Student: The target is a haemolysin-type calcium binding-related domain-containing protein from Photorhabdus: MAKLSVINNIINETEDSIHIVQGEENDKLHTLKRNSELKVSVRIPWIGNQDEGHKAIRITISSYDNTIWLFQDYHRPANQDQIKYYEGEEFNYQNAINVPGRSKGGGDKTLYFKEEKGKTVFRFL

The starting design is an 88-residue minibinder: DVAATIAFLQAKIRQLTRRFRRLDLREDPEARRYRRRAFRTMREIERILGRGVLSPEEAQRFATILGKISHAASIFRARAEARARARQ

Modelled complex:
Amino acid sequence: MAKLSVINNIINETEDSIHIVQGEENDKLHTLKRNSELKVSVRIPWIGNQDEGHKAIRITISSYDNTIWLFQDYHRPANQDQIKYYEGEEFNYQNAINVPGRSKGGGDKTLYFKEEKGKTVFRFL
Amino acid sequence: DVAATIAFLQAKIRQLTRRFRRLDLREDPEARRYRRRAFRTMREIERILGRGVLSPEEAQRFATILGKISHAASIFRARAEARARARQ
Repeated sequence: MAKLSVINNIINETEDSIHIVQGEENDKLHTLKRNSELKVSVRIPWIGNQDEGHKAIRITISSYDNTIWLFQDYHRPANQDQIKYYEGEEFNYQNAINVPGRSKGGGDKTLYFKEEKGKTVFRFL
Repeated sequence: DVAATIAFLQAKIRQLTRRFRRLDLREDPEARRYRRRAFRTMREIERILGRGVLSPEEAQRFATILGKISHAASIFRARAEARARARQ
């Protein structure tokens, strides 16, 4: 079975507020102010198909009109060892890509948002 | 930060409104009935958000409702795409 992955800290080094919805936890909402840090315990859900997008962690950056859909891919790779995201209006399992940084499955993760070249980017530390 | 959370919910309502308006629901009466109810619900949420105050419980309830509406929009889009493919 794939290793459990948990976001235990979120760092927001941007001028945006960040809103996070835990799909598997009845859409539990977390809000981060600009330039703030939040200790959490957000399990990253396994998703294996297009119909499961409602389980994703859904992240909104206040100045952007899209949603980041974050999940651990149940099938790709077969050992379930990769955390992926899709950025868009609707979940797209097929086109999700690896989260930058330390996005291999397993263990505690810090999710980090910063501004680079006028754009908010994110990665696992 | 109440103001940021209100803005977040308002943005989600605008996003959902655009998504539903782009759907071809001419052949899906169930989806059209749902859309009517969803728009009514989103108008009521926007009225409440207009007060400028929002409890954590209200914020959570609205996030959950909008998430359900979003999931439904995805289902209805999939149906519309399947109908379009069947006509080709």

How does it sit?

Tutor: Its first and third helices face the target. On helix 1, Phe8 rests against the target's His19, Leu29 and Thr60, while Arg18, Arg19 and Arg22 form salt bridges with the target's Asp65, Glu90 and Glu89. Helix 3 runs past target residues 26 to 29 and also reaches His54 and Glu90. All structures and binding outcomes here are computed, not measured.

Student: The first step combines R18W and H71Q. Is that a predicted gain, a loss or neutral?

Tutor: A large loss, with no reliable binding pose. Tryptophan cannot replace Arg18's salt bridge to the target's Asp65, and glutamine removes the helix 3 ring that lies against the target's His54. Either could be responsible.

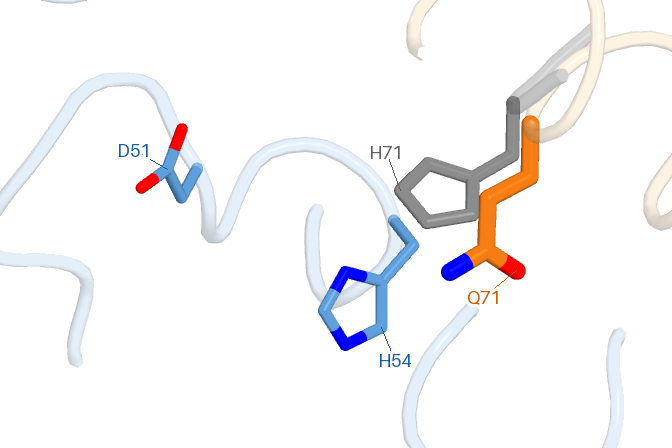
H71Q beside Asp51 and His54, with the old side chain gray, the new one orange and target residues blue. Each close-up shows one of several predicted models, with close polar atoms joined by dashes; the text follows the consensus of the predictions, so the two can differ.

Student: Are Q15Y, R19K, G67N and R77K together favourable for predicted binding?

Tutor: No, highly unfavourable, and the binder's placement becomes uncertain. In the parent sequence, Gln15 hydrogen-bonds to the backbone of the target's Asp65, Arg19 and Arg77 pair with its Glu90, and Gly67 skims its Asp27 and Arg58. Lysine keeps the charge but has fewer ways to hydrogen-bond, while tyrosine and asparagine add bulk. Their effects cannot be separated here.

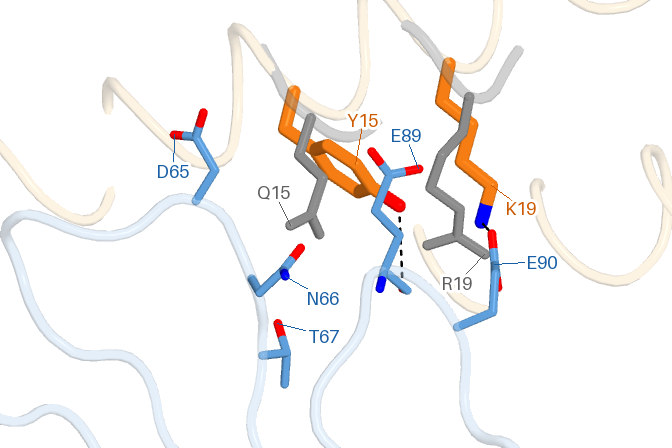
Q15Y and R19K near the target's Asp65, Asn66, Thr67, Glu89 and Glu90.

Student: True or false: with R36E and E44R, the binder is predicted to bind less well than the parent sequence.

Tutor: False; it is predicted to bind better, and both mutations carry forward. These helix 2 positions make no lasting contact with the target before or after, so contacts don't explain the gain. Swapping the charges may help the binder's own fold.

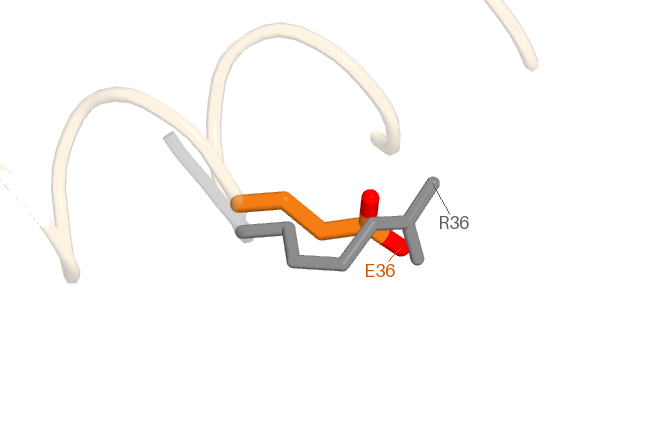
R36E, with no target residue close enough to draw.

Student: Is predicted binding tighter or looser after Q15R and T64V?

Tutor: Much looser, with no dependable pose. Valine lacks the hydroxyl that lets Thr64, on helix 3, hydrogen-bond to the backbone of the target's Asn26. Arginine may fit poorly where Gln15 meets the backbone of the target's Asp65.

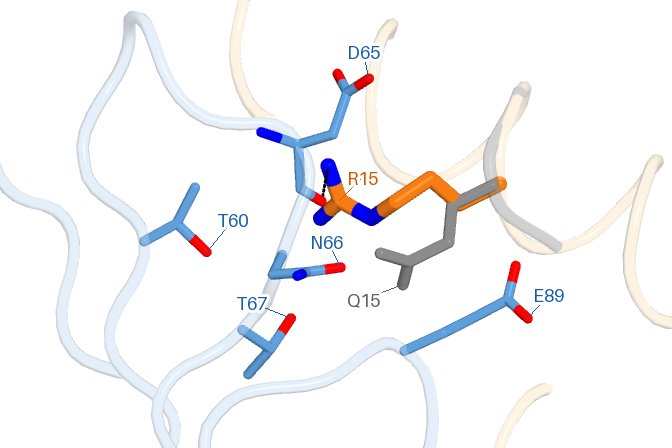
Q15R near the target's Thr60, Asp65, Asn66, Thr67 and Glu89.

Student: Should the combination of A4E, T5S, F8L and Q15N be avoided?

Tutor: Yes, predicted binding drops sharply and no clear pose emerges. All lie on helix 1. Ala4 and Thr5 only brush the target around its His19, but leucine shrinks Phe8's broad packing surface, and asparagine shortens Gln15's reach toward the target's Asp65. Losing the ring is a plausible cause, though nothing isolates it.

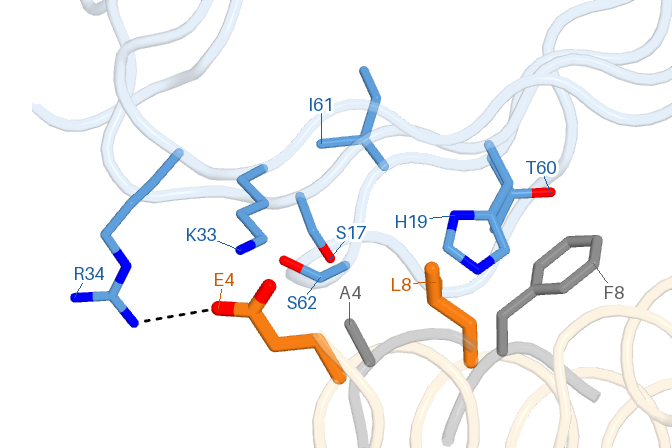
F8L and A4E near target residues including Ser17, His19 and Thr60.

Student: Are A4F and Q60K expected to let the binder engage the target more strongly?

Tutor: No, far less strongly, and the pose is unresolved. Gln60, on helix 3, hydrogen-bonds to the backbone of the target's Asp27 and Leu29 and lies against its Lys28. Lysine cannot accept a hydrogen bond as an amide can, and would bring like charges together. Phenylalanine at binder position 4 might also crowd the target's Ser17 and His19.

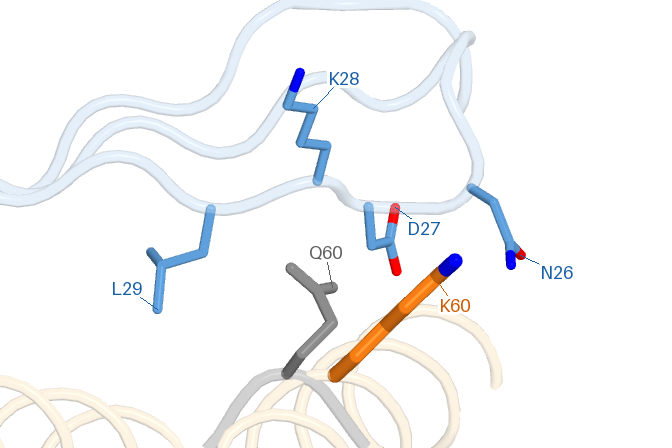
Q60K beside the target's Asn26, Asp27, Lys28 and Leu29.

Student: How would you label Q15E: gain, loss or neutral?

Tutor: A predicted gain, so it joins the parent sequence. Residue 15 gives up its bond to the target's Asp65 backbone and settles against the target's Glu89, despite their like charges. The binder's Thr5 now packs against and hydrogen-bonds to the target's His19, while Lys12 loses its bond to the target's Thr60 and Arg18 its bridge to Asp65. Helix 1 may be seated differently, but these mixed changes don't clearly explain the improvement.

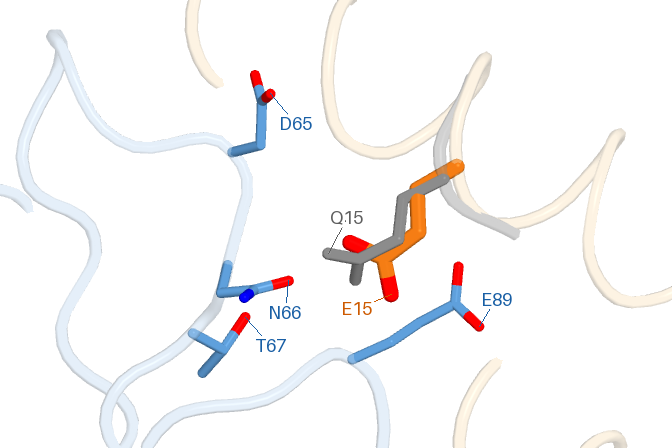
Q15E near the target's Asp65, Asn66, Thr67 and Glu89.

Student: Do the predictions count R18P with R19M as a favourable change?

Tutor: No, unfavourable. Arg18 only grazes the target's Glu89, and proline loses even that. Met19 still lies against the target's Glu89 and Glu90 but cannot form Arg19's salt bridge. The binder's Lys12 regains its bond to the target's Thr60, which apparently doesn't offset the lost charge or proline's likely disruption of helix 1.

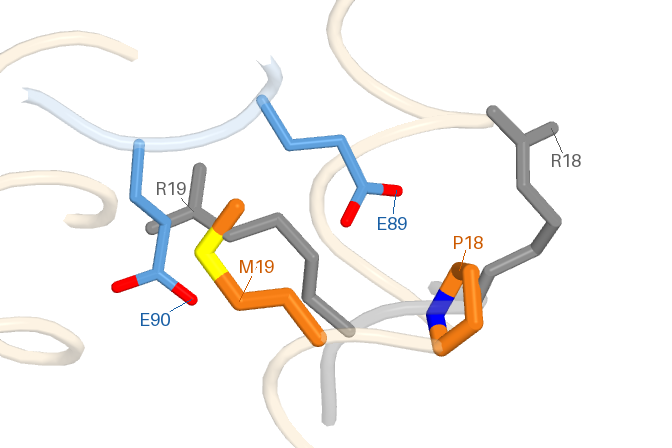
R19M and R18P beside the target's Glu89 and Glu90.

Student: True or false: H71F weakens predicted binding.

Tutor: True, and by a wide margin. Phenylalanine packs against the target's His54 just as histidine does, so the contacts alone don't explain it. With the target's Asp51 also nearby, I infer that this spot prefers a side chain with polar groups to a purely hydrophobic ring.

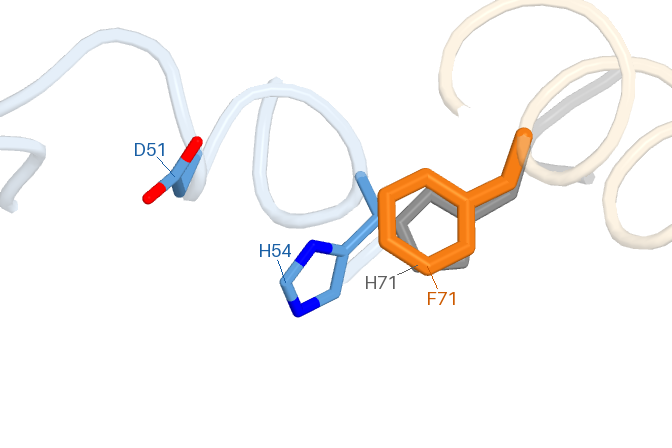
H71F beside the target's Asp51 and His54.

Student: Tighter or looser after D1Q?

Tutor: Neither, really, in the prediction, so the parent sequence stays. Asp1 hardly reaches the target's Lys33, whereas Gln1 rests on its Thr31. A contact from the binder's probably flexible tip seems to add little.

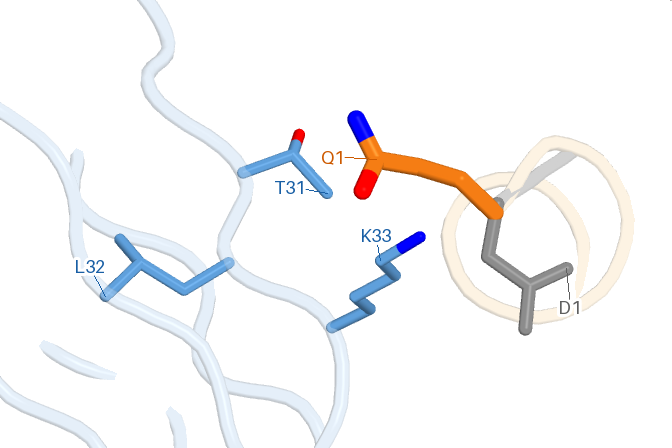
D1Q near the target's Thr31, Leu32 and Lys33.

Student: Should G67N on its own be avoided?

Tutor: Yes, predicted binding falls steeply. Gly67 lets helix 3 pass close to the target's Asp27 and Arg58. Asparagine presses against that Asp27, while the binder's Thr5 loses its hold on the target's His19 and Lys12 its bond to the target's Thr67. The added bulk probably shifts the whole binder, and could also account for the earlier loss involving G67N.

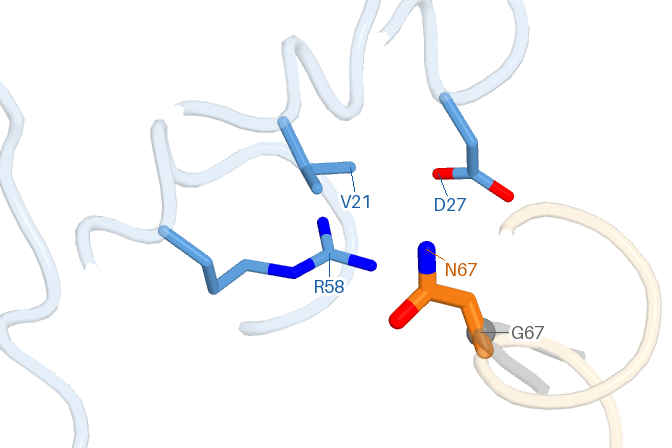
G67N near the target's Val21, Asp27 and Arg58.

Student: Will T5V, T64V, H71R and A82R strengthen the modelled interaction?

Tutor: No, it is about as strong, and none is kept. Val5 trades a hydrogen bond to the target's His19 for packing on its Thr31. Val64 touches the target's Asn26 without the backbone bond. Arg71 keeps the packing on the target's His54 and adds a hydrogen bond, while position 82 stays out of contact. Gains may be cancelling losses, but tolerating T64V here casts suspicion on Q15R in their earlier pairing.

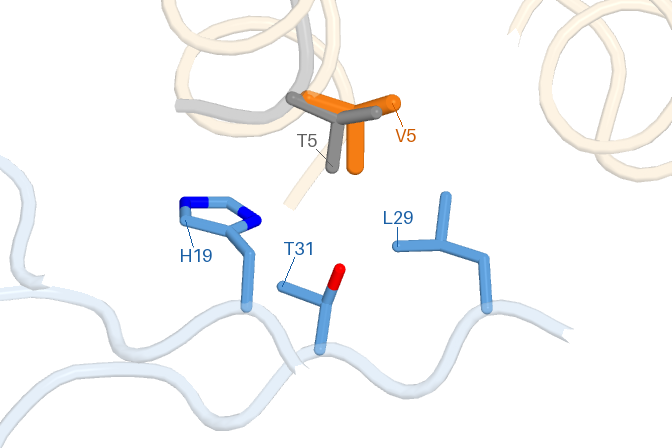
T5V near the target's His19, Leu29 and Thr31.

Student: Is D1Y with A63N a gain, a loss or neutral?

Tutor: A large predicted loss. Tyr1 lies against the target's Thr31 and Lys33. Asn63, on helix 3, keeps alanine's contact with the target's Leu29 and adds a hydrogen bond to its Asp27 backbone. However, the binder's Thr5 stops packing on the target's His19, and Lys12 loses its bond to the target's Thr67. This resembles G67N and suggests crowding under helix 3, though the tyrosine could contribute.

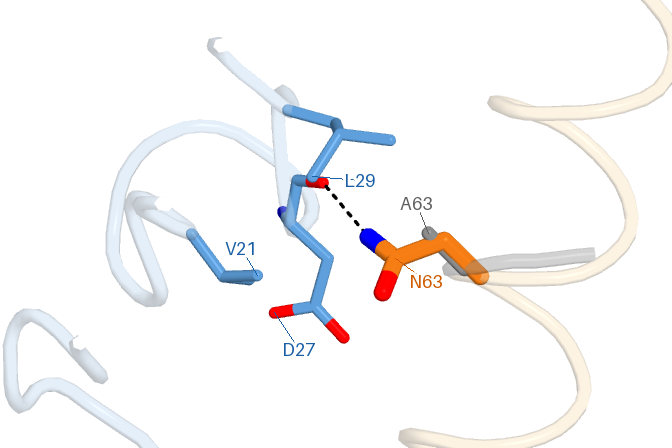
A63N near the target's Val21, Asp27 and Leu29.

Student: Are D1N, A59S, H71F and R77Y predicted to favour binding?

Tutor: No, they are strongly unfavourable, leaving no trustworthy pose. H71F is already costly alone, and R77Y removes helix 3's salt bridge to the target's Glu90. Asp1 and Ala59 make only glancing contact with the target's Lys33 and Leu29, so they are less likely causes.

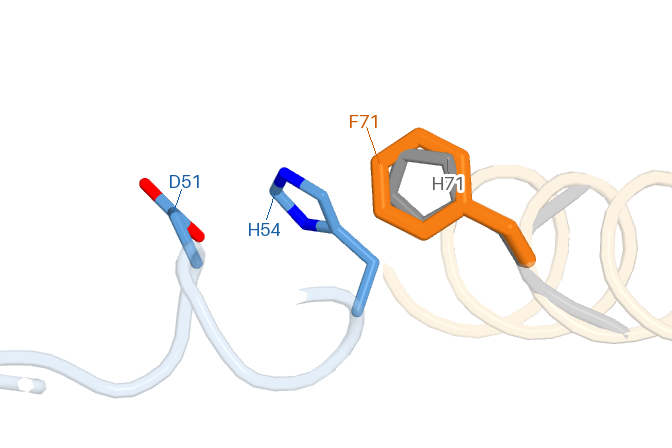
H71F laid onto the earlier design's pose, beside the target's Asp51 and His54.

Student: True or false: A11F lowers predicted binding.

Tutor: False; it is expected to bind about as well, and the parent sequence stays. Ala11 has no stable contact, whereas Phe11 reaches from helix 1 to the target's Thr60, Asp65 and Asn66. The binder's Glu15 also gains a hydrogen bond to the target's Thr67. The ring fits, but the added contacts bring no clear benefit.

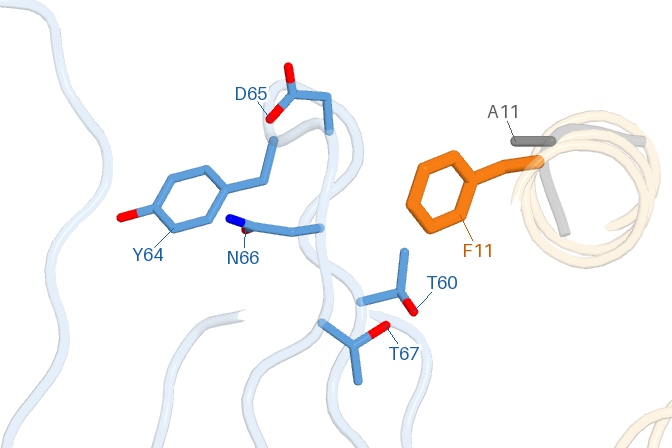
A11F near the target's Thr60, Tyr64, Asp65, Asn66 and Thr67.

Student: Tighter or looser with A11F, K12T, E15Q and L25I together?

Tutor: Tighter, by prediction, and all are kept. Phe11 packs as it does alone. Thr12 drops lysine's hydrogen bond to the target's Thr67, but Gln15 bonds there and lies against the target's Glu89 without charge repulsion. Ile25, in a loop, stays clear of the target. The binder's Arg18 gains packing on Glu89, Arg22 a salt bridge to the target's Glu90, and His71 a hydrogen bond to the target's His54. The shorter residue 12 may make room for its neighbours, but no mutation can take sole credit.

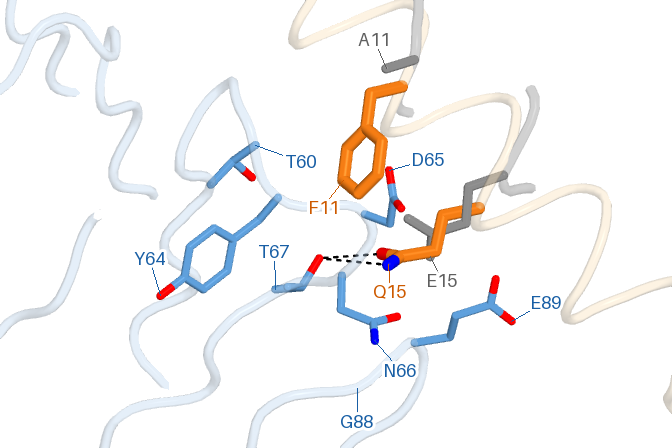
E15Q and A11F near target residues including Thr60, Asp65, Thr67 and Glu89.

Student: Which design is best overall?

Tutor: That last one, predicted to bind far better than the start, with a confidently modelled interface. It carries A11F, K12T, L25I, R36E and E44R, with position 15 back to glutamine.

Its sequence is: DVAATIAFLQFTIRQLTRRFRRLDIREDPEARRYRERAFRTMRRIERILGRGVLSPEEAQRFATILGKISHAASIFRARAEARARARQ

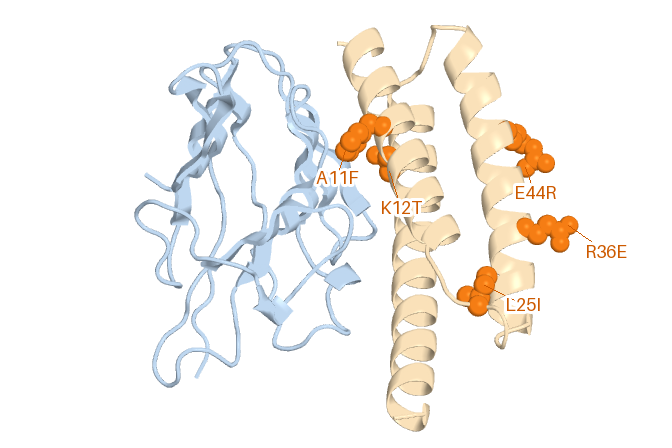
The final complex, with the target pale blue, the binder pale orange and side chains that differ from the start as orange spheres.

Student: So what does this target want from a binder?

Tutor: The predictions favour aromatic packing on helix 1: Phe8 on the target's His19, Leu29 and Thr60, and, with its accompanying mutations, Phe11 beside the target's Asp65 and Asn66. The binder's Thr5 adds a hydrogen bond to that His19. Arginines at binder positions 18, 19, 22 and 77 suit the acidic Glu89 and Glu90, and position 15 does best with glutamine or glutamate, depending on its neighbours.

On helix 3, they favour Gln60 and Thr64 bonding to the target's backbone, small residues at 63 and 67, and histidine, or perhaps arginine, at 71 against the target's His54. They argue most clearly against phenylalanine at binder position 71 and asparagine at 67. From combined mutations, they also caution against asparagine at 63, lysine at 60, proline in helix 1 and removing the arginines.